# Side-chain changes in a minibinder against a Nocardia WXG100 protein

The starting design was a 64-residue minibinder whose two helices lay against the helices of a WXG100 family type VII secretion target from Nocardia terpenica.

Target: MSDDTSPPDIGGSEAGSRFRTVRLELFEVDGAGREVMTVATAVRKQLVQAETMVSALVAEWREPAAADFESEWDAIYRHGLACVQGLHTLGELLRSVAGAFDEADAEAAAALRGTSRRTPDPDLSENPQ

Starting binder: NRILDELRREFAQFNRKLDEAEGIVKPPGSVVSVVAERFEVARLKFTESFSKFLDRLEEDFKAR

The binder's first helix ran past target Met53, Gln46 and Val36, while its second presented phenylalanines to a largely hydrophobic surface including target Leu87, Ile76 and Trp73. All structures and outcomes here came from computation, with nothing measured at the bench. Below, residues belong to the binder unless marked as the target's, and "the template" means the best design at that point.

## 1. Leu57Ala

As a result of Leu57Ala, predicted affinity increased, and this variant became the template. In the second helix, leucine had touched target Leu57, Trp61 and Phe69; alanine kept only the aromatic partners. Leu4 now reached target Leu57, and Arg64 hydrogen-bonded to the backbone of target Trp61. The smaller side chain may have let its neighbours settle closer.

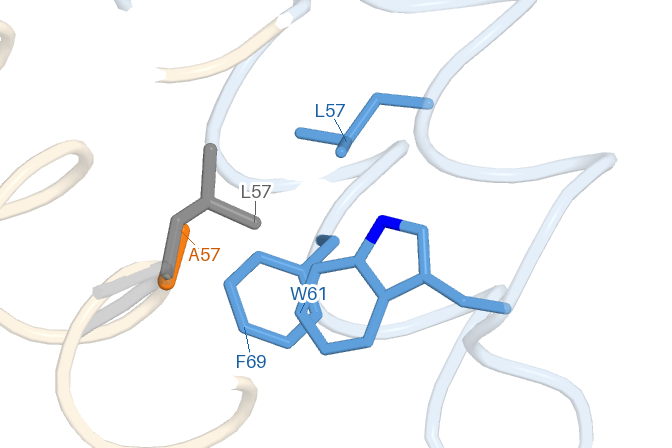
Leu57Ala beside target Leu57, Trp61 and Phe69, with the old side chain gray, the new one orange and target residues blue. In every panel, a dashed line is a polar contact in that particular model; a bond that most other predictions lack is treated as absent in the text.

## 2. Asp60His

Asp60His brought no real departure from the template in predicted affinity and was not kept. Near the second helix's end, histidine retained contact with target Phe69 and added a hydrogen bond to target Glu63. Arg64 lost its hold on target Trp61, possibly cancelling that gain.

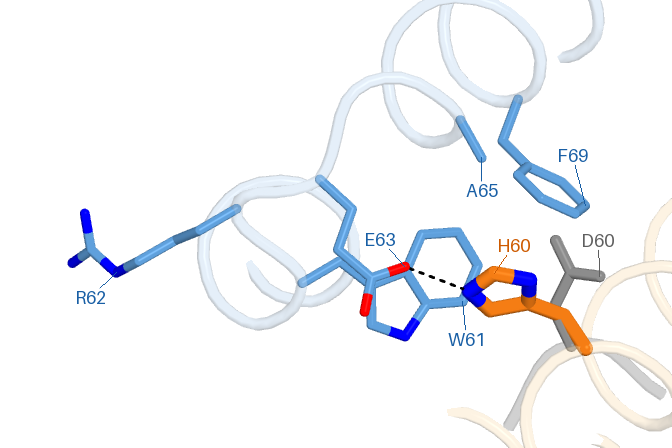
Asp60His with target Trp61, Glu63 and Phe69.

## 3. Val25Leu

The effect of Val25Leu on modelled binding was neutral, so the template stood. Both side chains, at the end of the first helix, rested against target Val36 and Leu90. The extra carbon found no new partner.

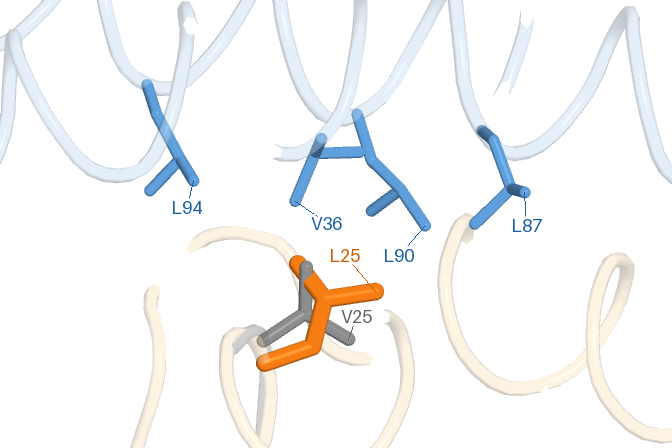
Val25Leu near target Val36 and Leu90.

## 4. Ile3Gln, Ala36Ser, Arg64Glu

With Ile3Gln, Ala36Ser and Arg64Glu, predicted affinity held, and the template stayed. Gln3 kept target Leu57 but lost target Met53 and Ala56, position 36 still only grazed target Leu90, and Glu64 let go of target Trp61. Contacts at the binder's ends seemed fairly dispensable.

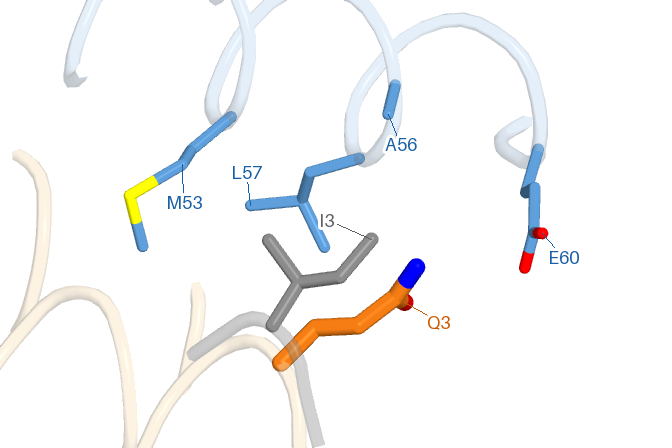
Ile3Gln with target Met53, Ala56 and Leu57.

## 5. Phe14Ile, Lys17Asn, Asp60His

Phe14Ile, Lys17Asn and Asp60His together improved on the template's predicted affinity and were carried forward. Midway along the first helix, Phe14 had covered target Val43, Gln46, Leu47 and Ala50; isoleucine touched only target Gln46. Asn17 preserved lysine's hydrogen bond to that glutamine, Leu18 picked up target Val43, and His60 met target Trp61, Phe69 and Glu63.

Shorter side chains may have seated the helix better. Asp60His had been neutral alone, but no single change could be credited here.

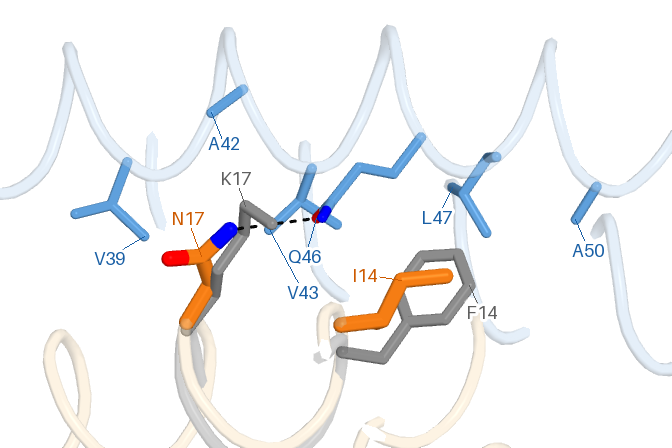
Phe14Ile and Lys17Asn facing target Val43, Gln46 and Leu47.

## 6. Phe46Tyr

The effect of Phe46Tyr on predicted binding was negative, so phenylalanine stayed. Both rings sat in the middle of the second helix against target Leu47, Ile76, His79 and Gly80, so the contacts did not explain the decline. Plausibly, the added hydroxyl had to shed water without gaining a hydrogen bond in return.

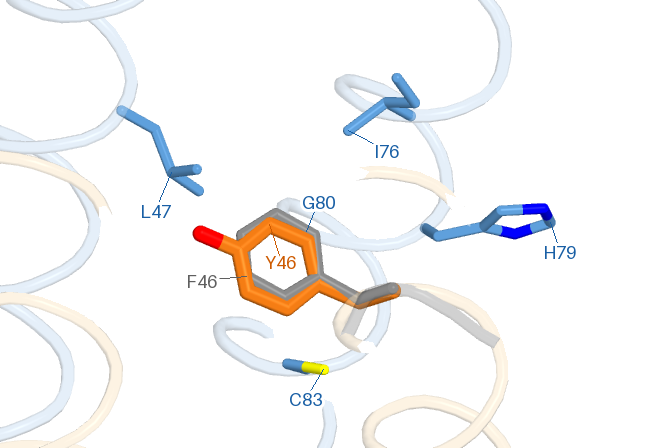
Phe46Tyr among target Leu47, Ile76, His79 and Gly80.

## 7. Glu10Thr, Val34Ile, Arg43Val

After Glu10Thr, Val34Ile and Arg43Val, computed affinity held, leaving the template unchanged. Thr10 kept target Gln46, while Glu6 took over its contact with target Met53. Position 34 had no stable target partner either way, and position 43 still only brushed target Cys83. Gains elsewhere may have been offset by lost packing on target Val36, Val39 and Thr89.

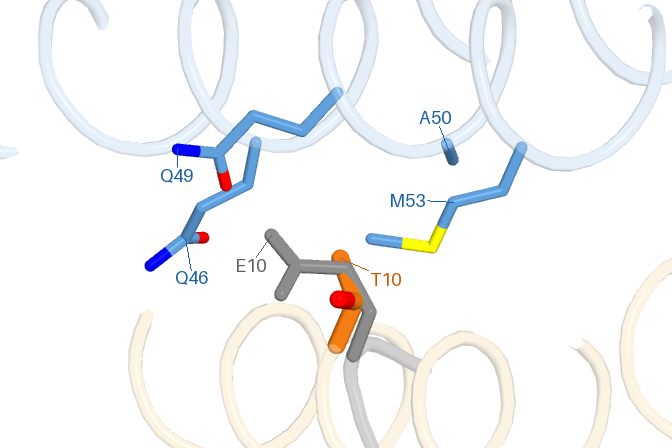
Glu10Thr near target Gln46 and Met53.

## 8. Ile3Lys

Ile3Lys left predicted affinity level with the template and was not adopted. Lysine traded hydrophobic contact with target Met53 and Ala56 for a salt bridge to target Glu60. Meanwhile, His60 and Arg64 lost their polar links to target Glu63, so the exchange apparently came out even.

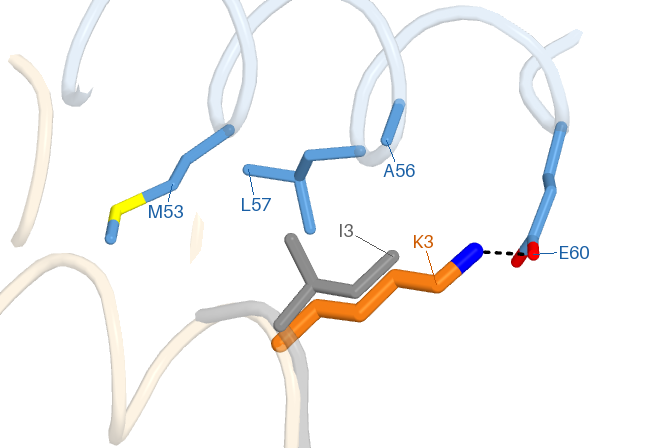
Ile3Lys with target Met53, Leu57 and Glu60.

## 9. Ile14Thr, Val35Leu, Ala57Phe

The combined effect of Ile14Thr, Val35Leu and Ala57Phe on modelled binding was negative, and the variant was dropped. Thr14 hydrogen-bonded to target Gln46 instead of packing against it. Leu35, early in the second helix, kept target Leu90 but lost target Thr89 and Leu93. Phe57 reached target Leu57, as the original leucine had. Renewed crowding there was plausible, though any of the changes could have contributed.

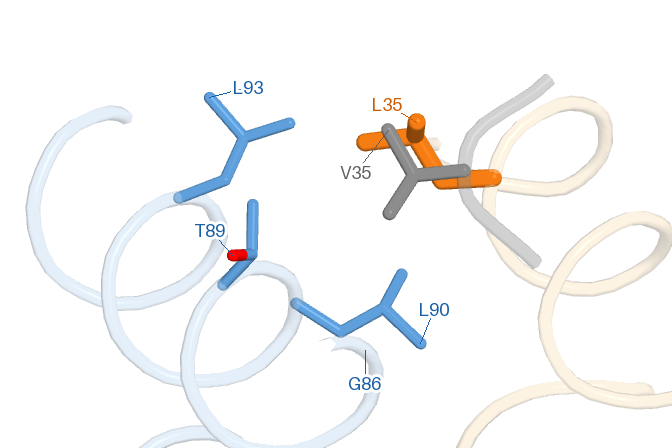
Val35Leu beside target Thr89, Leu90 and Leu93.

## 10. Arg43His, Phe50Trp, Ala57Val

As a result of Arg43His, Phe50Trp and Ala57Val, predicted affinity decreased, and the template stood. His43 remained marginal to target Cys83. Trp50 kept target Ile76 but lost phenylalanine's aromatic contact with target Trp73, while Val57 added target Leu57. Extra bulk at position 50 or 57 may have fitted poorly, but their effects were not separated.

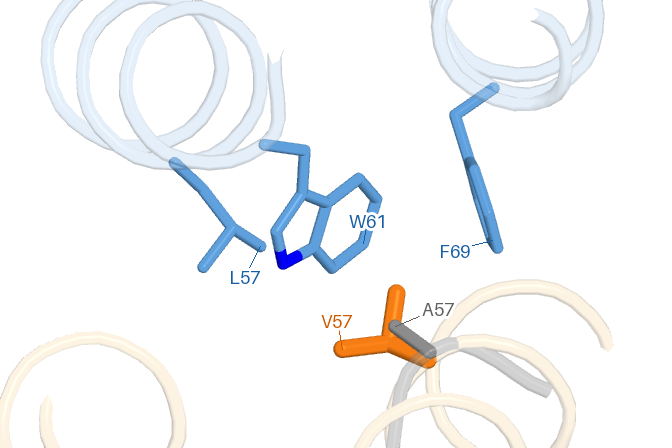
Ala57Val with target Leu57, Trp61 and Phe69.

## 11. Arg43Val

Arg43Val alone roughly matched the template's predicted affinity and was not kept. Valine lay against target Cys83, which arginine had only skimmed, and Phe46 reached it too. A small hydrophobic group suits a cysteine neighbour, but Val25 lost target Val36, perhaps balancing the benefit.

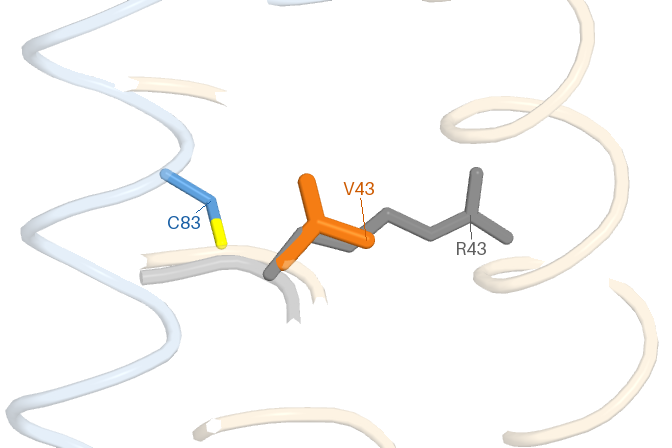
Arg43Val next to target Cys83.

## 12. Glu10Thr, Arg43Val, Arg64Gln

The effect of Glu10Thr, Arg43Val and Arg64Gln on predicted binding was positive, making this variant the template. Thr10 stayed on target Gln46, Glu6 took over target Met53, and Val43 and Phe46 closed on target Cys83. Terminal Gln64 rested against target Trp61, replacing arginine's salt bridge to target Glu63.

Arg64Gln was the change absent from variant 7, but that variant also carried Val34Ile. The gain could therefore be assigned only to the combination, perhaps through snugger packing.

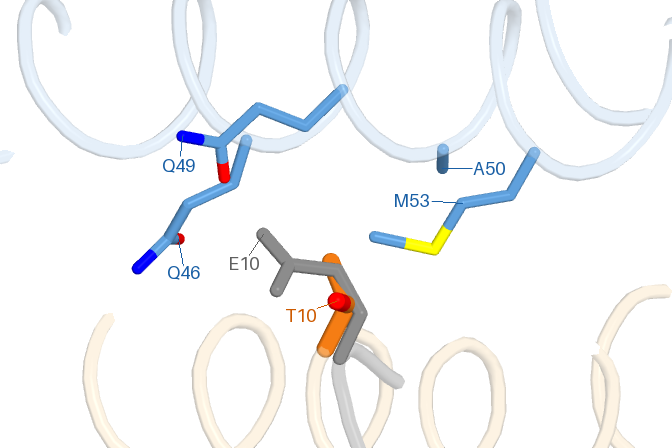
Glu10Thr alongside target Gln46, Ala50 and Met53.

## 13. Asn1Ser, Ile24Asp, Phe53Ile

With Asn1Ser, Ile24Asp and Phe53Ile, computed affinity decreased, and none was retained. Position 1 remained peripheral. Ile24 had nestled against target Ala32, Glu35 and Val36; aspartate lost that packing and put a negative charge beside target Glu35. Ile53 kept most of phenylalanine's partners but no longer reached target Val54. Both charge repulsion and poorer hydrophobic filling were reasonable suspects.

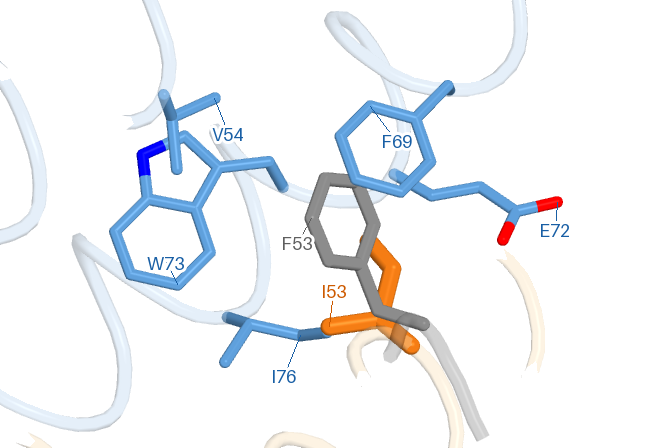
Phe53Ile among target Val54, Phe69, Trp73 and Ile76.

## 14. Glu6Ala

Glu6Ala made no clear difference to predicted affinity, so the template stayed. Alanine touched target Met53 just as glutamate had, suggesting that this first-helix contact did not need the carboxylate.

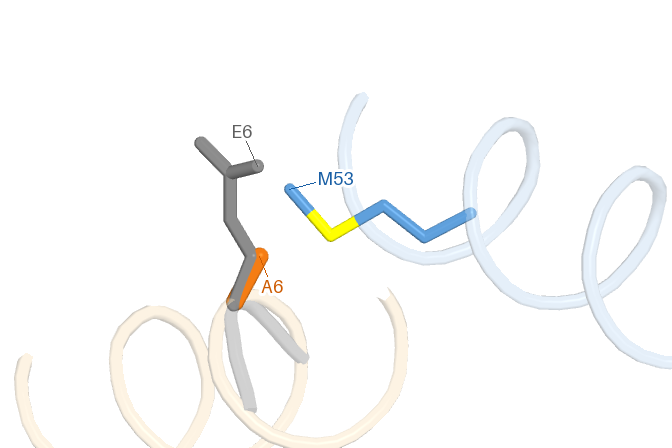
Glu6Ala beside target Met53.

## 15. Glu6Met, Ser49Asp, Gln64Leu

The effect of Glu6Met, Ser49Asp and Gln64Leu on modelled binding was neutral, and they were not carried forward. Met6 kept target Met53 and Asp49 kept target Ile76, while Leu64 slipped off target Trp61. These positions appeared to tolerate quite different chemistry, although opposing effects could have cancelled.

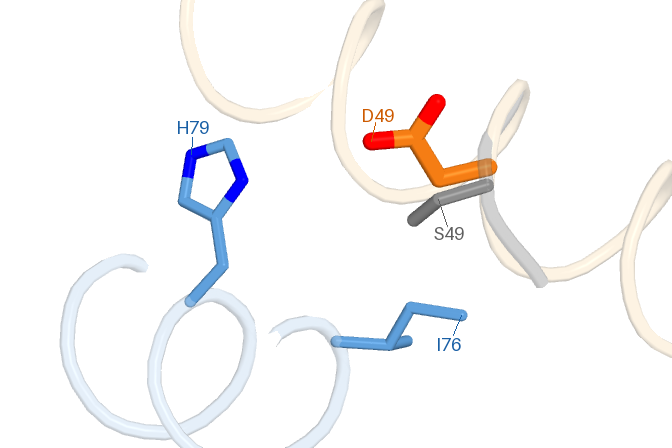
Ser49Asp near target Ile76 and His79.

## 16. Leu7Gln, Val32Thr, Ala42Gly

As a result of Leu7Gln, Val32Thr and Ala42Gly, predicted affinity decreased, and the template stood. Gln7 hydrogen-bonded to the backbone of target Ala50 but lost target Val54. Thr32, in the connecting loop, lost target Leu90. Gly42 exchanged packing on target Ala82 and Cys83 for a backbone hydrogen bond to target His79. The new bonds apparently did not repay the lost hydrophobic contact, and glycine may also have loosened the helix.

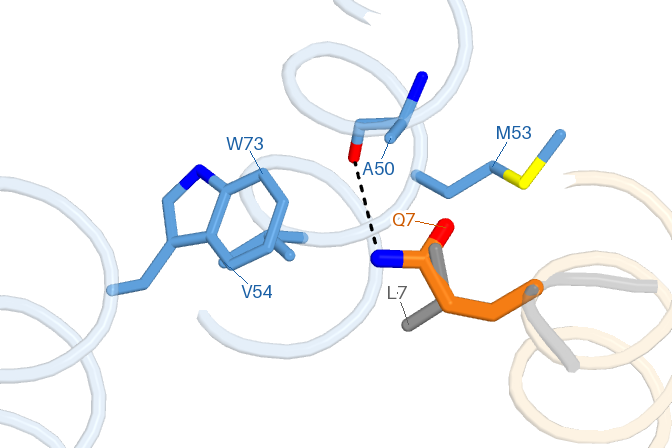
Leu7Gln with target Ala50, Met53 and Val54.

## The best design and what the predictions favored

Variant 12 was the best overall, with predicted binding far better than the start. It carried Glu10Thr, Phe14Ile, Lys17Asn, Arg43Val, Leu57Ala, Asp60His and Arg64Gln.

Final binder: NRILDELRRTFAQINRNLDEAEGIVKPPGSVVSVVAERFEVAVLKFTESFSKFLDRAEEHFKAQ

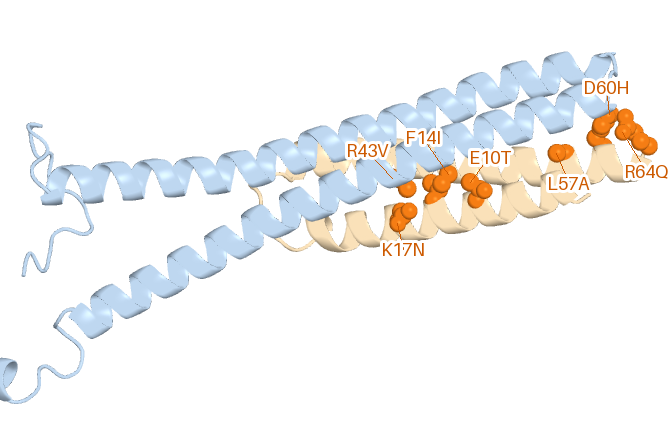
The final complex, with the target pale blue, the binder pale orange and side chains that differ from the start as orange spheres.

The predictions favored a hydrophobic face built on Phe39, Phe46, Phe50 and Phe53, flanked by aliphatic Leu7, Ile24, Val32 and Val35, with small Ala42 and Val43 against target Cys83. Alanine at position 57 was the only improvement shown in isolation. In combinations, the predictions also favored compact Thr10, Ile14 and Asn17 around target Gln46, and His60 and Gln64 beside target Trp61. Positions 3 and 6 were permissive.

The clearest things to avoid were tyrosine at position 46 and leucine at 57. Grouped changes also argued, less firmly, against other bulk at 57, tryptophan at 50, a smaller side chain at 53, an acid beside target Glu35, and trading hydrophobic packing for hydrogen bonds.